The target is an SgcJ/EcaC family oxidoreductase from Pseudonocardia sp.

Target sequence (residues unprefixed below): MVQADSGIRTEIDQVNRRFEEALEQGDAAAVGSVYTDDAVLLPPNGPMTNGRDAITKYWQGVMDMGLRGIELRTLSFVQDGDDAAHEIGTASLAIKPEGGEPMTDSVKYVVLWRREAAGEWRLAVDIWNGAG

Starting antibody Fv (heavy chain H: and light chain L:, each numbered sequentially): VH: DVQLQESGPSLVKPSQTLSLTCSVTGDSITVIYWSWIRKFPGNRLEYMGYVLNSGSTYYNPSLKSRISITRDTSKNQYYLDLNSVTTEDTATYYCANSKLEYWGQGTLVTVSA VL: DIVLTQSPATLSVTPGNSVSLSCRASQSVYEKLHWYQQKSHESPRLLIKYANTLVSGIPSRFSGSGSGTDFTLSINSVETEDFGMYFCQQSEDRPYTFGGGTKLEIK

Structure prediction before any mutation:
Amino acid sequence: MVQADSGIRTEIDQVNRRFEEALEQGDAAAVGSVYTDDAVLLPPNGPMTNGRDAITKYWQGVMDMGLRGIELRTLSFVQDGDDAAHEIGTASLAIKPEGGEPMTDSVKYVVLWRREAAGEWRLAVDIWNGAG
Amino acid sequence: DVQLQESGPSLVKPSQTLSLTCSVTGDSITVIYWSWIRKFPGNRLEYMGYVLNSGSTYYNPSLKSRISITRDTSKNQYYLDLNSVTTEDTATYYCANSKLEYWGQGTLVTVSA
Amino acid sequence: DIVLTQSPATLSVTPGNSVSLSCRASQSVYEKLHWYQQKSHESPRLLIKYANTLVSGIPSRFSGSGSGTDFTLSINSVETEDFGMYFCQQSEDRPYTFGGGTKLEIK
Repeated sequence: MVQADSGIRTEIDQVNRRFEEALEQGDAAAVGSVYTDDAVLLPPNGPMTNGRDAITKYWQGVMDMGLRGIELRTLSFVQDGDDAAHEIGTASLAIKPEGGEPMTDSVKYVVLWRREAAGEWRLAVDIWNGAG
Repeated sequence: DVQLQESGPSLVKPSQTLSLTCSVTGDSITVIYWSWIRKFPGNRLEYMGYVLNSGSTYYNPSLKSRISITRDTSKNQYYLDLNSVTTEDTATYYCANSKLEYWGQGTLVTVSA
Repeated sequence: DIVLTQSPATLSVTPGNSVSLSCRASQSVYEKLHWYQQKSHESPRLLIKYANTLVSGIPSRFSGSGSGTDFTLSINSVETEDFGMYFCQQSEDRPYTFGGGTKLEIK
């Protein structure tokens, strides 16, 4: 159990907020920037997506289909080393399909975090599925 | 860019249900859930709960047996029902967005015989 | 529930002087501590989010500091429009909770 590493938890909180804000603004490039350049995305019911450029296109596509907002809630955070951590959490999604009613969806996720050489923490592996 | 306004009766008798409406206008498509908060005499604030557009809710455990928060997304309205009220439920009631950045003006509800 | 304890309960100040308001959490809330101002007959107004981020449109004389369990709101050169109630609020754990408030009043 990692106790009292509030500095790293604060850093990943800031990255998660950047993800939320960028998505709400419809800025897929900014969403992609929170990932490492060799990151892997594992969405449900679809292929793996490899690399920041492809991940950026993935999020652009999801926003084009109606994703308008996201709220992340960290349930646990464990530092696995100086430059590595894992996070388990949930996300609530605000969706407005064209011509449809606003709706929400909920997912649970695991993110593997990596601190890069410049000192920034980024998402290296991101997997989620339905929260039920 | 989001405007919220609470409405409902200002006086409720003990043992009745307090029912309020939050009407939302402006650009709300990014908001995940809508919250209710109340402020008691003496300046104590209490977070009551929220509702998502899906109808899913979170309620403060202190209120769970008495509170219901619902919505009508076609009217962009969100509703608070608080059952079996007592004089201790006298407060100013507010609705707000997910991040508590935009608040309604608040409505004072007095519970008395 | 996470308890937020604000001190002092009342703070009397002459306009032009600077003040600091304290908020202590019963357990770590990391940086998820926010500050509100509420004047009579108004809704709460968000001043500082995430401990130290000034909200757009709020005067720069307001600032926030702290992390974990101890937080401070500072007002440099208090103006007459600043008198009123100040609340801290945490968003780390549900239910979200507020401090009991500090009343800032003219000396």

All structures and outcomes here are computed predictions, and none has been confirmed by experiment.

## Trial 1: H:Tyr33 and H:Ser98

The form with H:tyrosine 33 to proline and H:serine 98 to aspartate is predicted to grip the target far less tightly than the starting design, which remains the incumbent. H:Tyr33 in CDR-H1 hydrogen-bonds to and rests against the target's Glu71, which H:Ser98 in CDR-H3 only grazes. The variant cannot be placed reliably. Proline cannot donate that bond and aspartate may repel Glu71, but the two effects are not separated here.

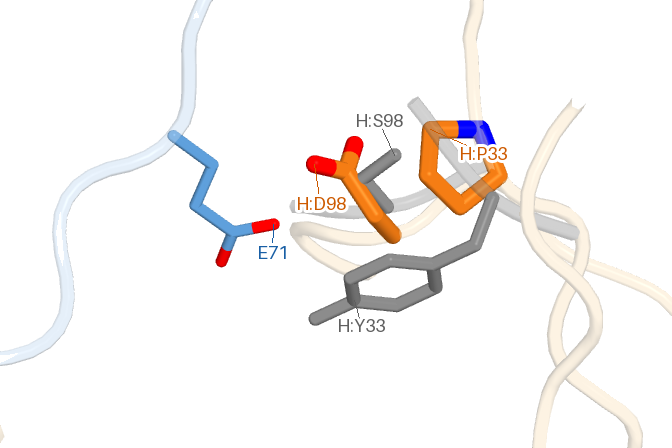
H:tyrosine 33 to proline and H:serine 98 to aspartate near Glu71, overlaid on the earlier pose, with old side chains gray, new ones orange and target residues blue. In every panel, a dashed line is a polar contact in that particular model; the text counts only contacts that most of the models share.

## Trial 2: L:Tyr50

For L:tyrosine 50 to asparagine, predicted affinity declines steeply from the incumbent. The CDR-L2 tyrosine lies against Arg17 on a target helix, and without it no dependable binding mode emerges. An aromatic ring offers arginine a broad face, which a small amide probably cannot replace.

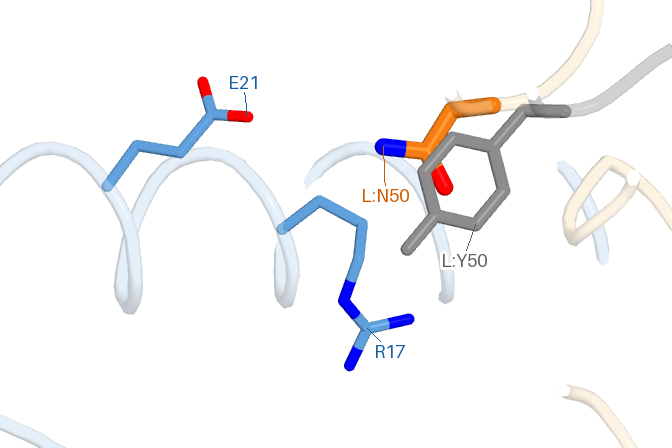
L:tyrosine 50 to asparagine, with Arg17 and Glu21.

## Trial 3: H:Leu52

When introduced into this binder, H:leucine 52 to glutamate improves predicted binding, and the variant becomes the incumbent. The CDR-H2 leucine only brushes Ser92 and Thr104, whereas glutamate sits against Thr104 and hydrogen-bonds to it. H:Ile32 gains contact with Leu93, and H:Asn53 with Pro102 and Met103, although L:Glu31 loses its hydrogen bond to Thr10. A polar side chain seems better suited to these hydroxyl-bearing strand residues.

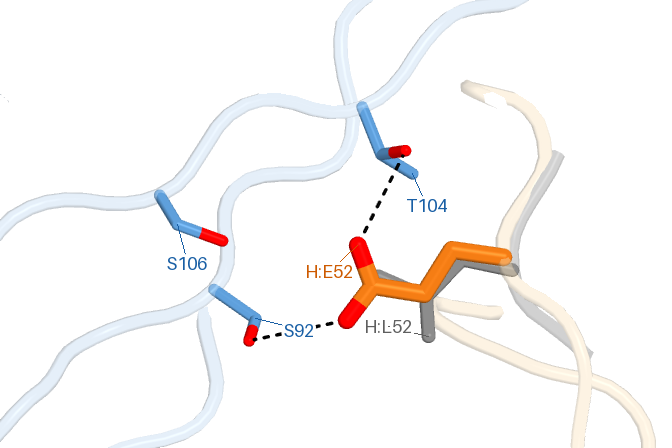
H:leucine 52 to glutamate, with Ser92, Thr104 and Ser106.

## Trial 4: H:Thr30 and L:Tyr30

The variant with H:threonine 30 to tyrosine and L:tyrosine 30 to aspartate is expected to bind far less strongly and is dropped. In the incumbent, H:Thr30 touches Glu24, and L:Tyr30 lies against Ser6 and Arg9. The variant's placement is uncertain, so added bulk in CDR-H1 and the missing ring in CDR-L1 are both possible causes.

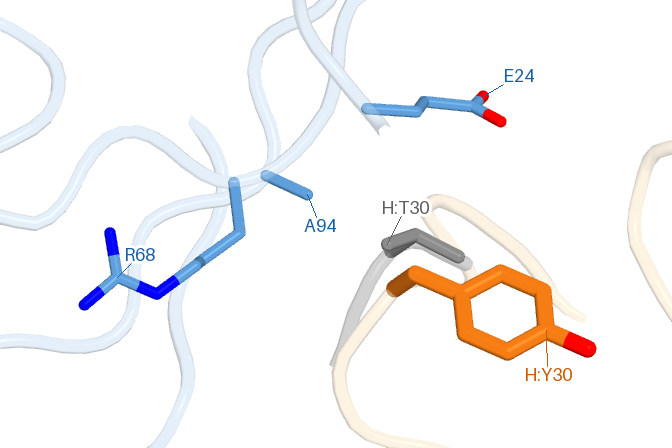
H:threonine 30 to tyrosine, overlaid on the earlier pose, with Glu24, Arg68 and Ala94.

## Trial 5: H:Ser54

With H:serine 54 to aspartate in place, the modelled binder holds the target more loosely than the incumbent. Both residues contact Thr104 and hydrogen-bond to it through backbone and side chain, and only the neighbouring contact of H:Asn53 with Pro102 disappears. The contacts explain little, though a new negative charge near H:Glu52 and the target's Asp105 may be unfavorable.

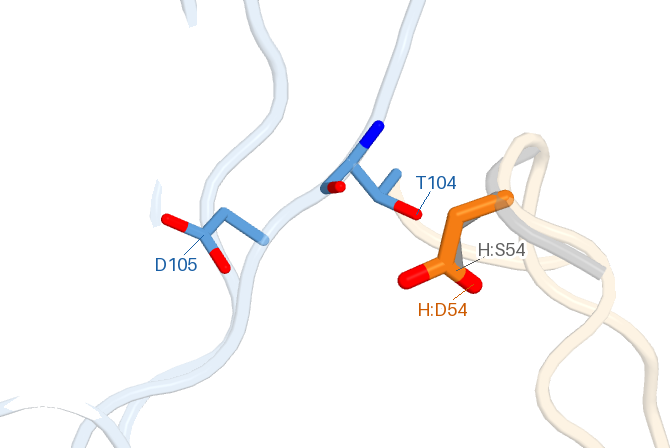
H:serine 54 to aspartate, with Thr104 and Asp105.

## Trial 6: H:Tyr33

The H:tyrosine 33 to proline form is predicted to grip far less tightly than the incumbent. As in trial 1, no reliable complex emerges, so proline is sufficient for this without the aspartate. It removes the ring and hydroxyl that meet Glu71 and may also distort the backbone.

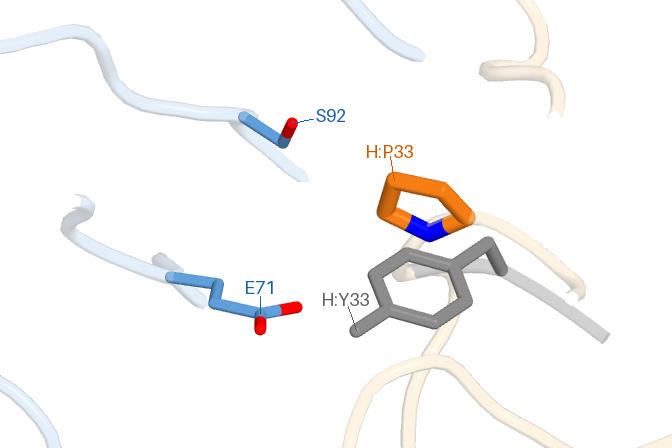
H:tyrosine 33 to proline, with Glu71 and Ser92.

## Trial 7: H:Asn53

For H:asparagine 53 to tyrosine, computed affinity falls below the incumbent's. Asparagine touches both Pro102 and Met103, while tyrosine keeps only Pro102, and H:Ser54 no longer nestles against Thr104. The larger ring may hold CDR-H2 away from this strand.

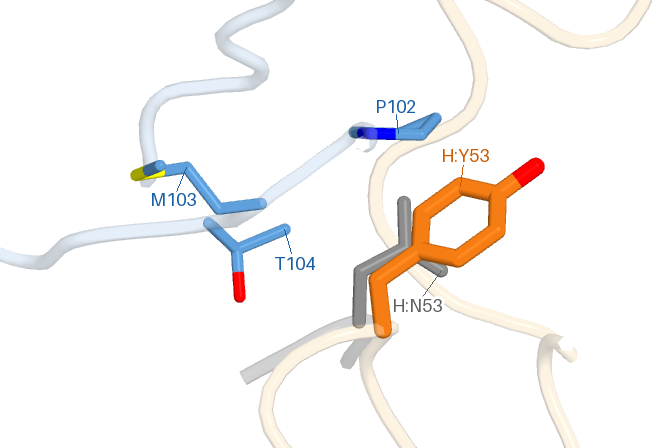
H:asparagine 53 to tyrosine, with Pro102, Met103 and Thr104.

## Trial 8: H:Glu52

Introducing H:glutamate 52 to aspartate has essentially no effect on predicted binding, and glutamate stays. The shorter acid still touches Thr104 but loses the hydrogen bond. H:Ser54 trades its earlier bonds to Thr104 for one to that residue's backbone, and the H:Asn53 backbone adds another. The loop apparently compensates, so the glutamate's own hydrogen bond looks dispensable.

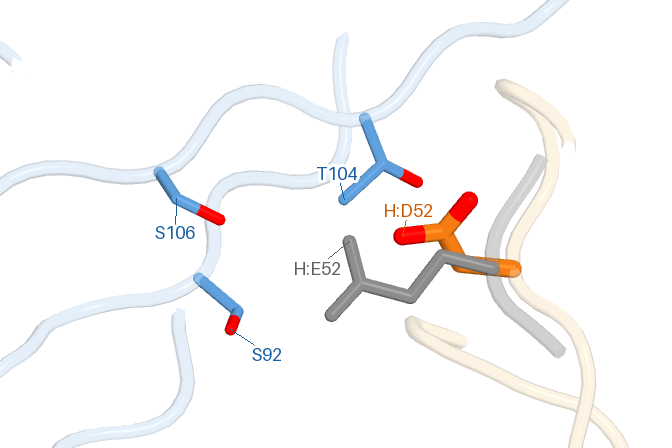
H:glutamate 52 to aspartate, with Ser92, Thr104 and Ser106.

## Trial 9: H:Tyr33 and H:Asn53

The variant with H:tyrosine 33 to phenylalanine and H:asparagine 53 to proline is expected to bind much less strongly and is discarded. Phenylalanine, lacking the hydroxyl, leaves Glu71 for Ser92, and proline contacts Thr104 instead of Pro102 and Met103. H:Ser98 picks up a hydrogen bond to Glu71, H:Lys99 switches its salt bridge from Glu24 to Glu20, and contacts from H:Thr30 to Glu24 and H:Ile32 to Leu93 vanish. Either mutation could drive this rearrangement.

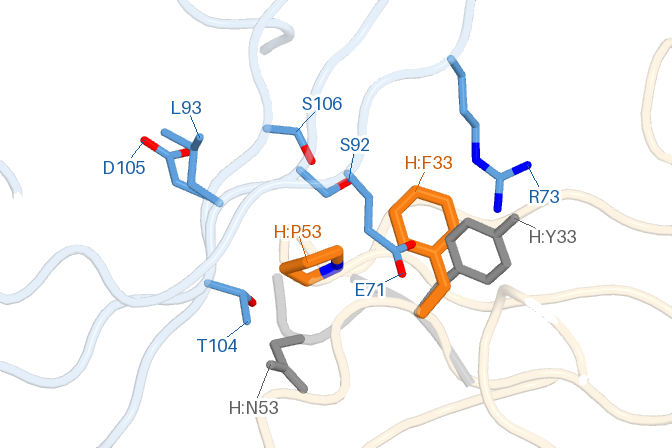
H:tyrosine 33 to phenylalanine and H:asparagine 53 to proline, with the old binder overlaid on the new pose, near Glu71, Ser92 and Thr104.

## Trial 10: H:Ile32 and L:Tyr50

Given H:isoleucine 32 to threonine and L:tyrosine 50 to glycine, the binder is predicted to hold far more loosely than the incumbent. H:Ile32 spans Ile70, Ser92, Leu93 and Ala94, a largely nonpolar strand surface, and L:Tyr50 covers Arg17. No trustworthy arrangement is found for the variant. Trial 2 suggests that losing the tyrosine could suffice, leaving threonine's effect unknown.

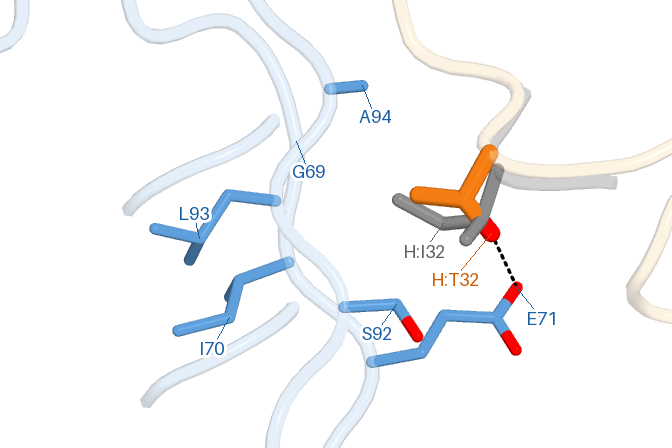
H:isoleucine 32 to threonine, with Ile70, Ser92, Leu93 and Ala94.

## Trial 11: H:Ile32 and L:Arg94

The form with H:isoleucine 32 to alanine and L:arginine 94 to glycine grips less tightly in the prediction and is not kept. Alanine retains only Ser92 from the isoleucine's patch. Glycine in CDR-L3 removes a positive charge near Arg73 but makes no lasting contact. Hydrogen bonds also shift: H:Ser98 replaces H:Tyr33 at Glu71, H:Glu52 turns to Ser106, and at Thr104 H:Ser54 loses a bond while the H:Asn53 backbone gains one. Lost nonpolar contact plausibly outweighs any relief of repulsion, though neither mutation is tested alone.

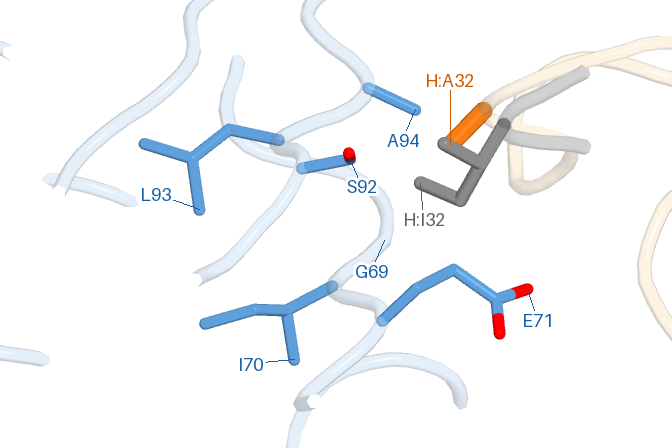
H:isoleucine 32 to alanine, with Ile70, Ser92, Leu93 and Ala94.

## Trial 12: H:Val31 and L:Tyr50

For H:valine 31 to leucine with L:tyrosine 50 to threonine, predicted affinity drops far below the incumbent's. The valine only skims Ala94, whereas the tyrosine supports Arg17. As with the other replacements of L:Tyr50, the complex cannot be modelled with confidence. The missing ring is the likelier cause, although leucine may contribute.

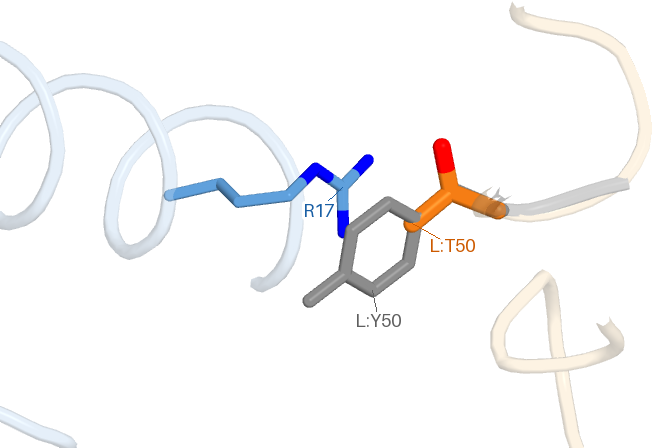
L:tyrosine 50 to threonine, overlaid on the earlier pose, with Arg17.

## Trial 13: L:Tyr96

Introducing L:tyrosine 96 to alanine leaves predicted binding about the same, and the incumbent keeps its tyrosine. This CDR-L3 ring hydrogen-bonds to Arg73 in the starting design but only grazes Glu71 in the incumbent. Alanine makes no persistent contact, and H:Asn53 slips off Pro102. The ring appears to contribute little here.

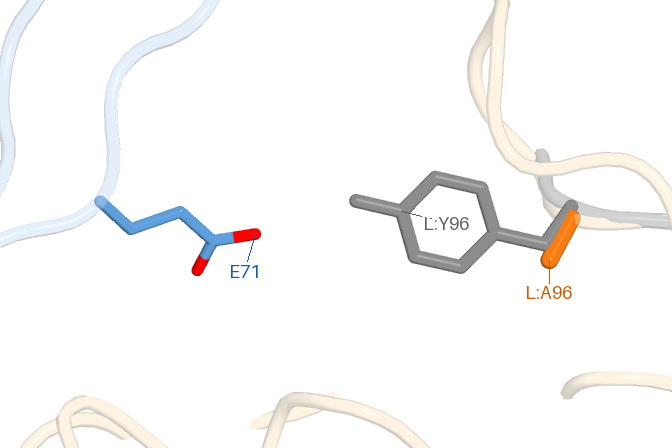
L:tyrosine 96 to alanine, with Glu71.

## Trial 14: H:Ile29 and L:Glu31

The variant with H:isoleucine 29 to glycine and L:glutamate 31 to glutamine is expected to bind more strongly and becomes the incumbent. Isoleucine leans on Arg68, while glycine only brushes Arg68 and Ala94. The CDR-L1 glutamate touches Thr10, Asp13 and Arg17, forming a salt bridge with Arg17 but sitting near Asp13's like charge. Glutamine keeps only Thr10.

Framework residue H:Thr73 now hydrogen-bonds to Glu101 and touches Pro102, while H:Asn53 loses Met103 and L:Glu92 loses its salt bridge to Arg9. Relief of repulsion or a more flexible CDR-H1 could explain the gain, and the credit cannot be divided.

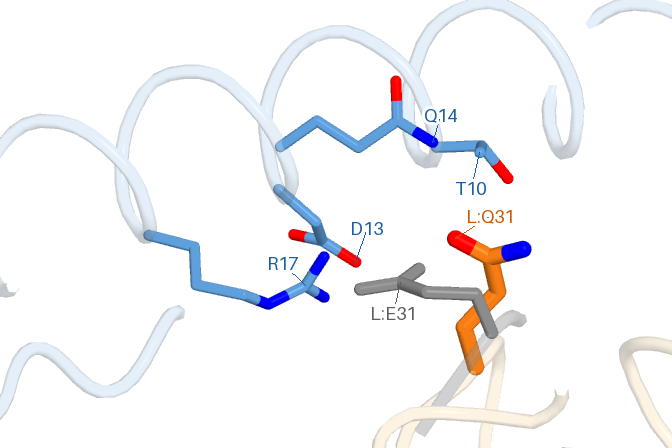
L:glutamate 31 to glutamine, with Thr10, Asp13, Gln14 and Arg17.

## Trial 15: H:Ser28 and H:Val31

With H:serine 28 to tyrosine and H:valine 31 to leucine, the modelled binder holds more loosely, so the incumbent stands. Position 28 exchanges a backbone hydrogen bond to Arg68 for contact with Pro102, while leucine, like valine, hardly reaches Ala94. H:Asn53 loses Pro102, H:Thr73 loses its bond to Glu101, and H:Ser98 replaces H:Tyr33 at Glu71. L:Tyr30 regains Ser6 and L:Glu92 regains Arg9. The added bulk may displace the heavy-chain loops, with neither mutation isolated.

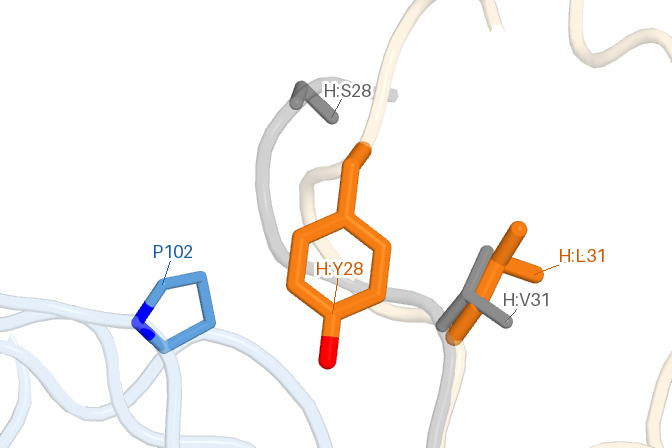
H:serine 28 to tyrosine and H:valine 31 to leucine, with Pro102.

## Final design and target preferences

The best design comes from trial 14 and carries H:leucine 52 to glutamate, H:isoleucine 29 to glycine and L:glutamate 31 to glutamine. It is predicted to bind far better than the start, with a confidently modelled interface.

Final sequence: VH: DVQLQESGPSLVKPSQTLSLTCSVTGDSGTVIYWSWIRKFPGNRLEYMGYVENSGSTYYNPSLKSRISITRDTSKNQYYLDLNSVTTEDTATYYCANSKLEYWGQGTLVTVSA VL: DIVLTQSPATLSVTPGNSVSLSCRASQSVYQKLHWYQQKSHESPRLLIKYANTLVSGIPSRFSGSGSGTDFTLSINSVETEDFGMYFCQQSEDRPYTFGGGTKLEIK

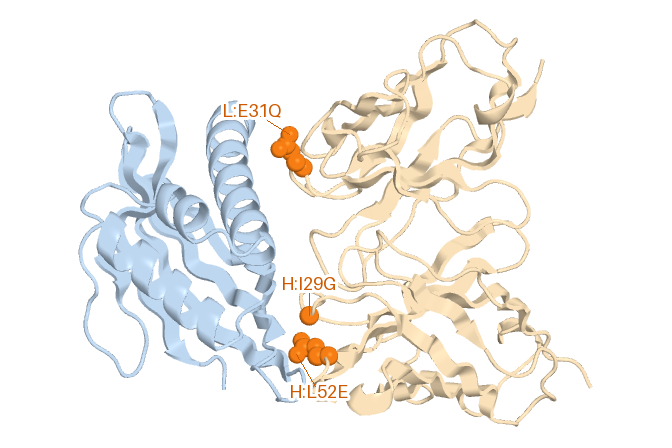
The final complex, with the target pale blue, the binder pale orange and side chains that differ from the start as orange spheres.

The predictions favor tyrosine at L:50 against Arg17 and at H:33, where it can hydrogen-bond to Glu71. At Thr104 they favor either acid at H:52, beside a compact H:Asn53 and a neutral H:Ser54. Paired mutations suggest keeping a sizeable nonpolar side chain at H:32 for Ile70, Ser92 and Ala94, and support glycine at H:29 together with glutamine at L:31. L:Tyr96 appears less important.

The clearest things to avoid are proline at H:33, small side chains at L:50, tyrosine at H:53 and aspartate at H:54. Extra bulk at H:28, H:30 and H:31 also fares poorly in the predictions, though it is only tested in combinations.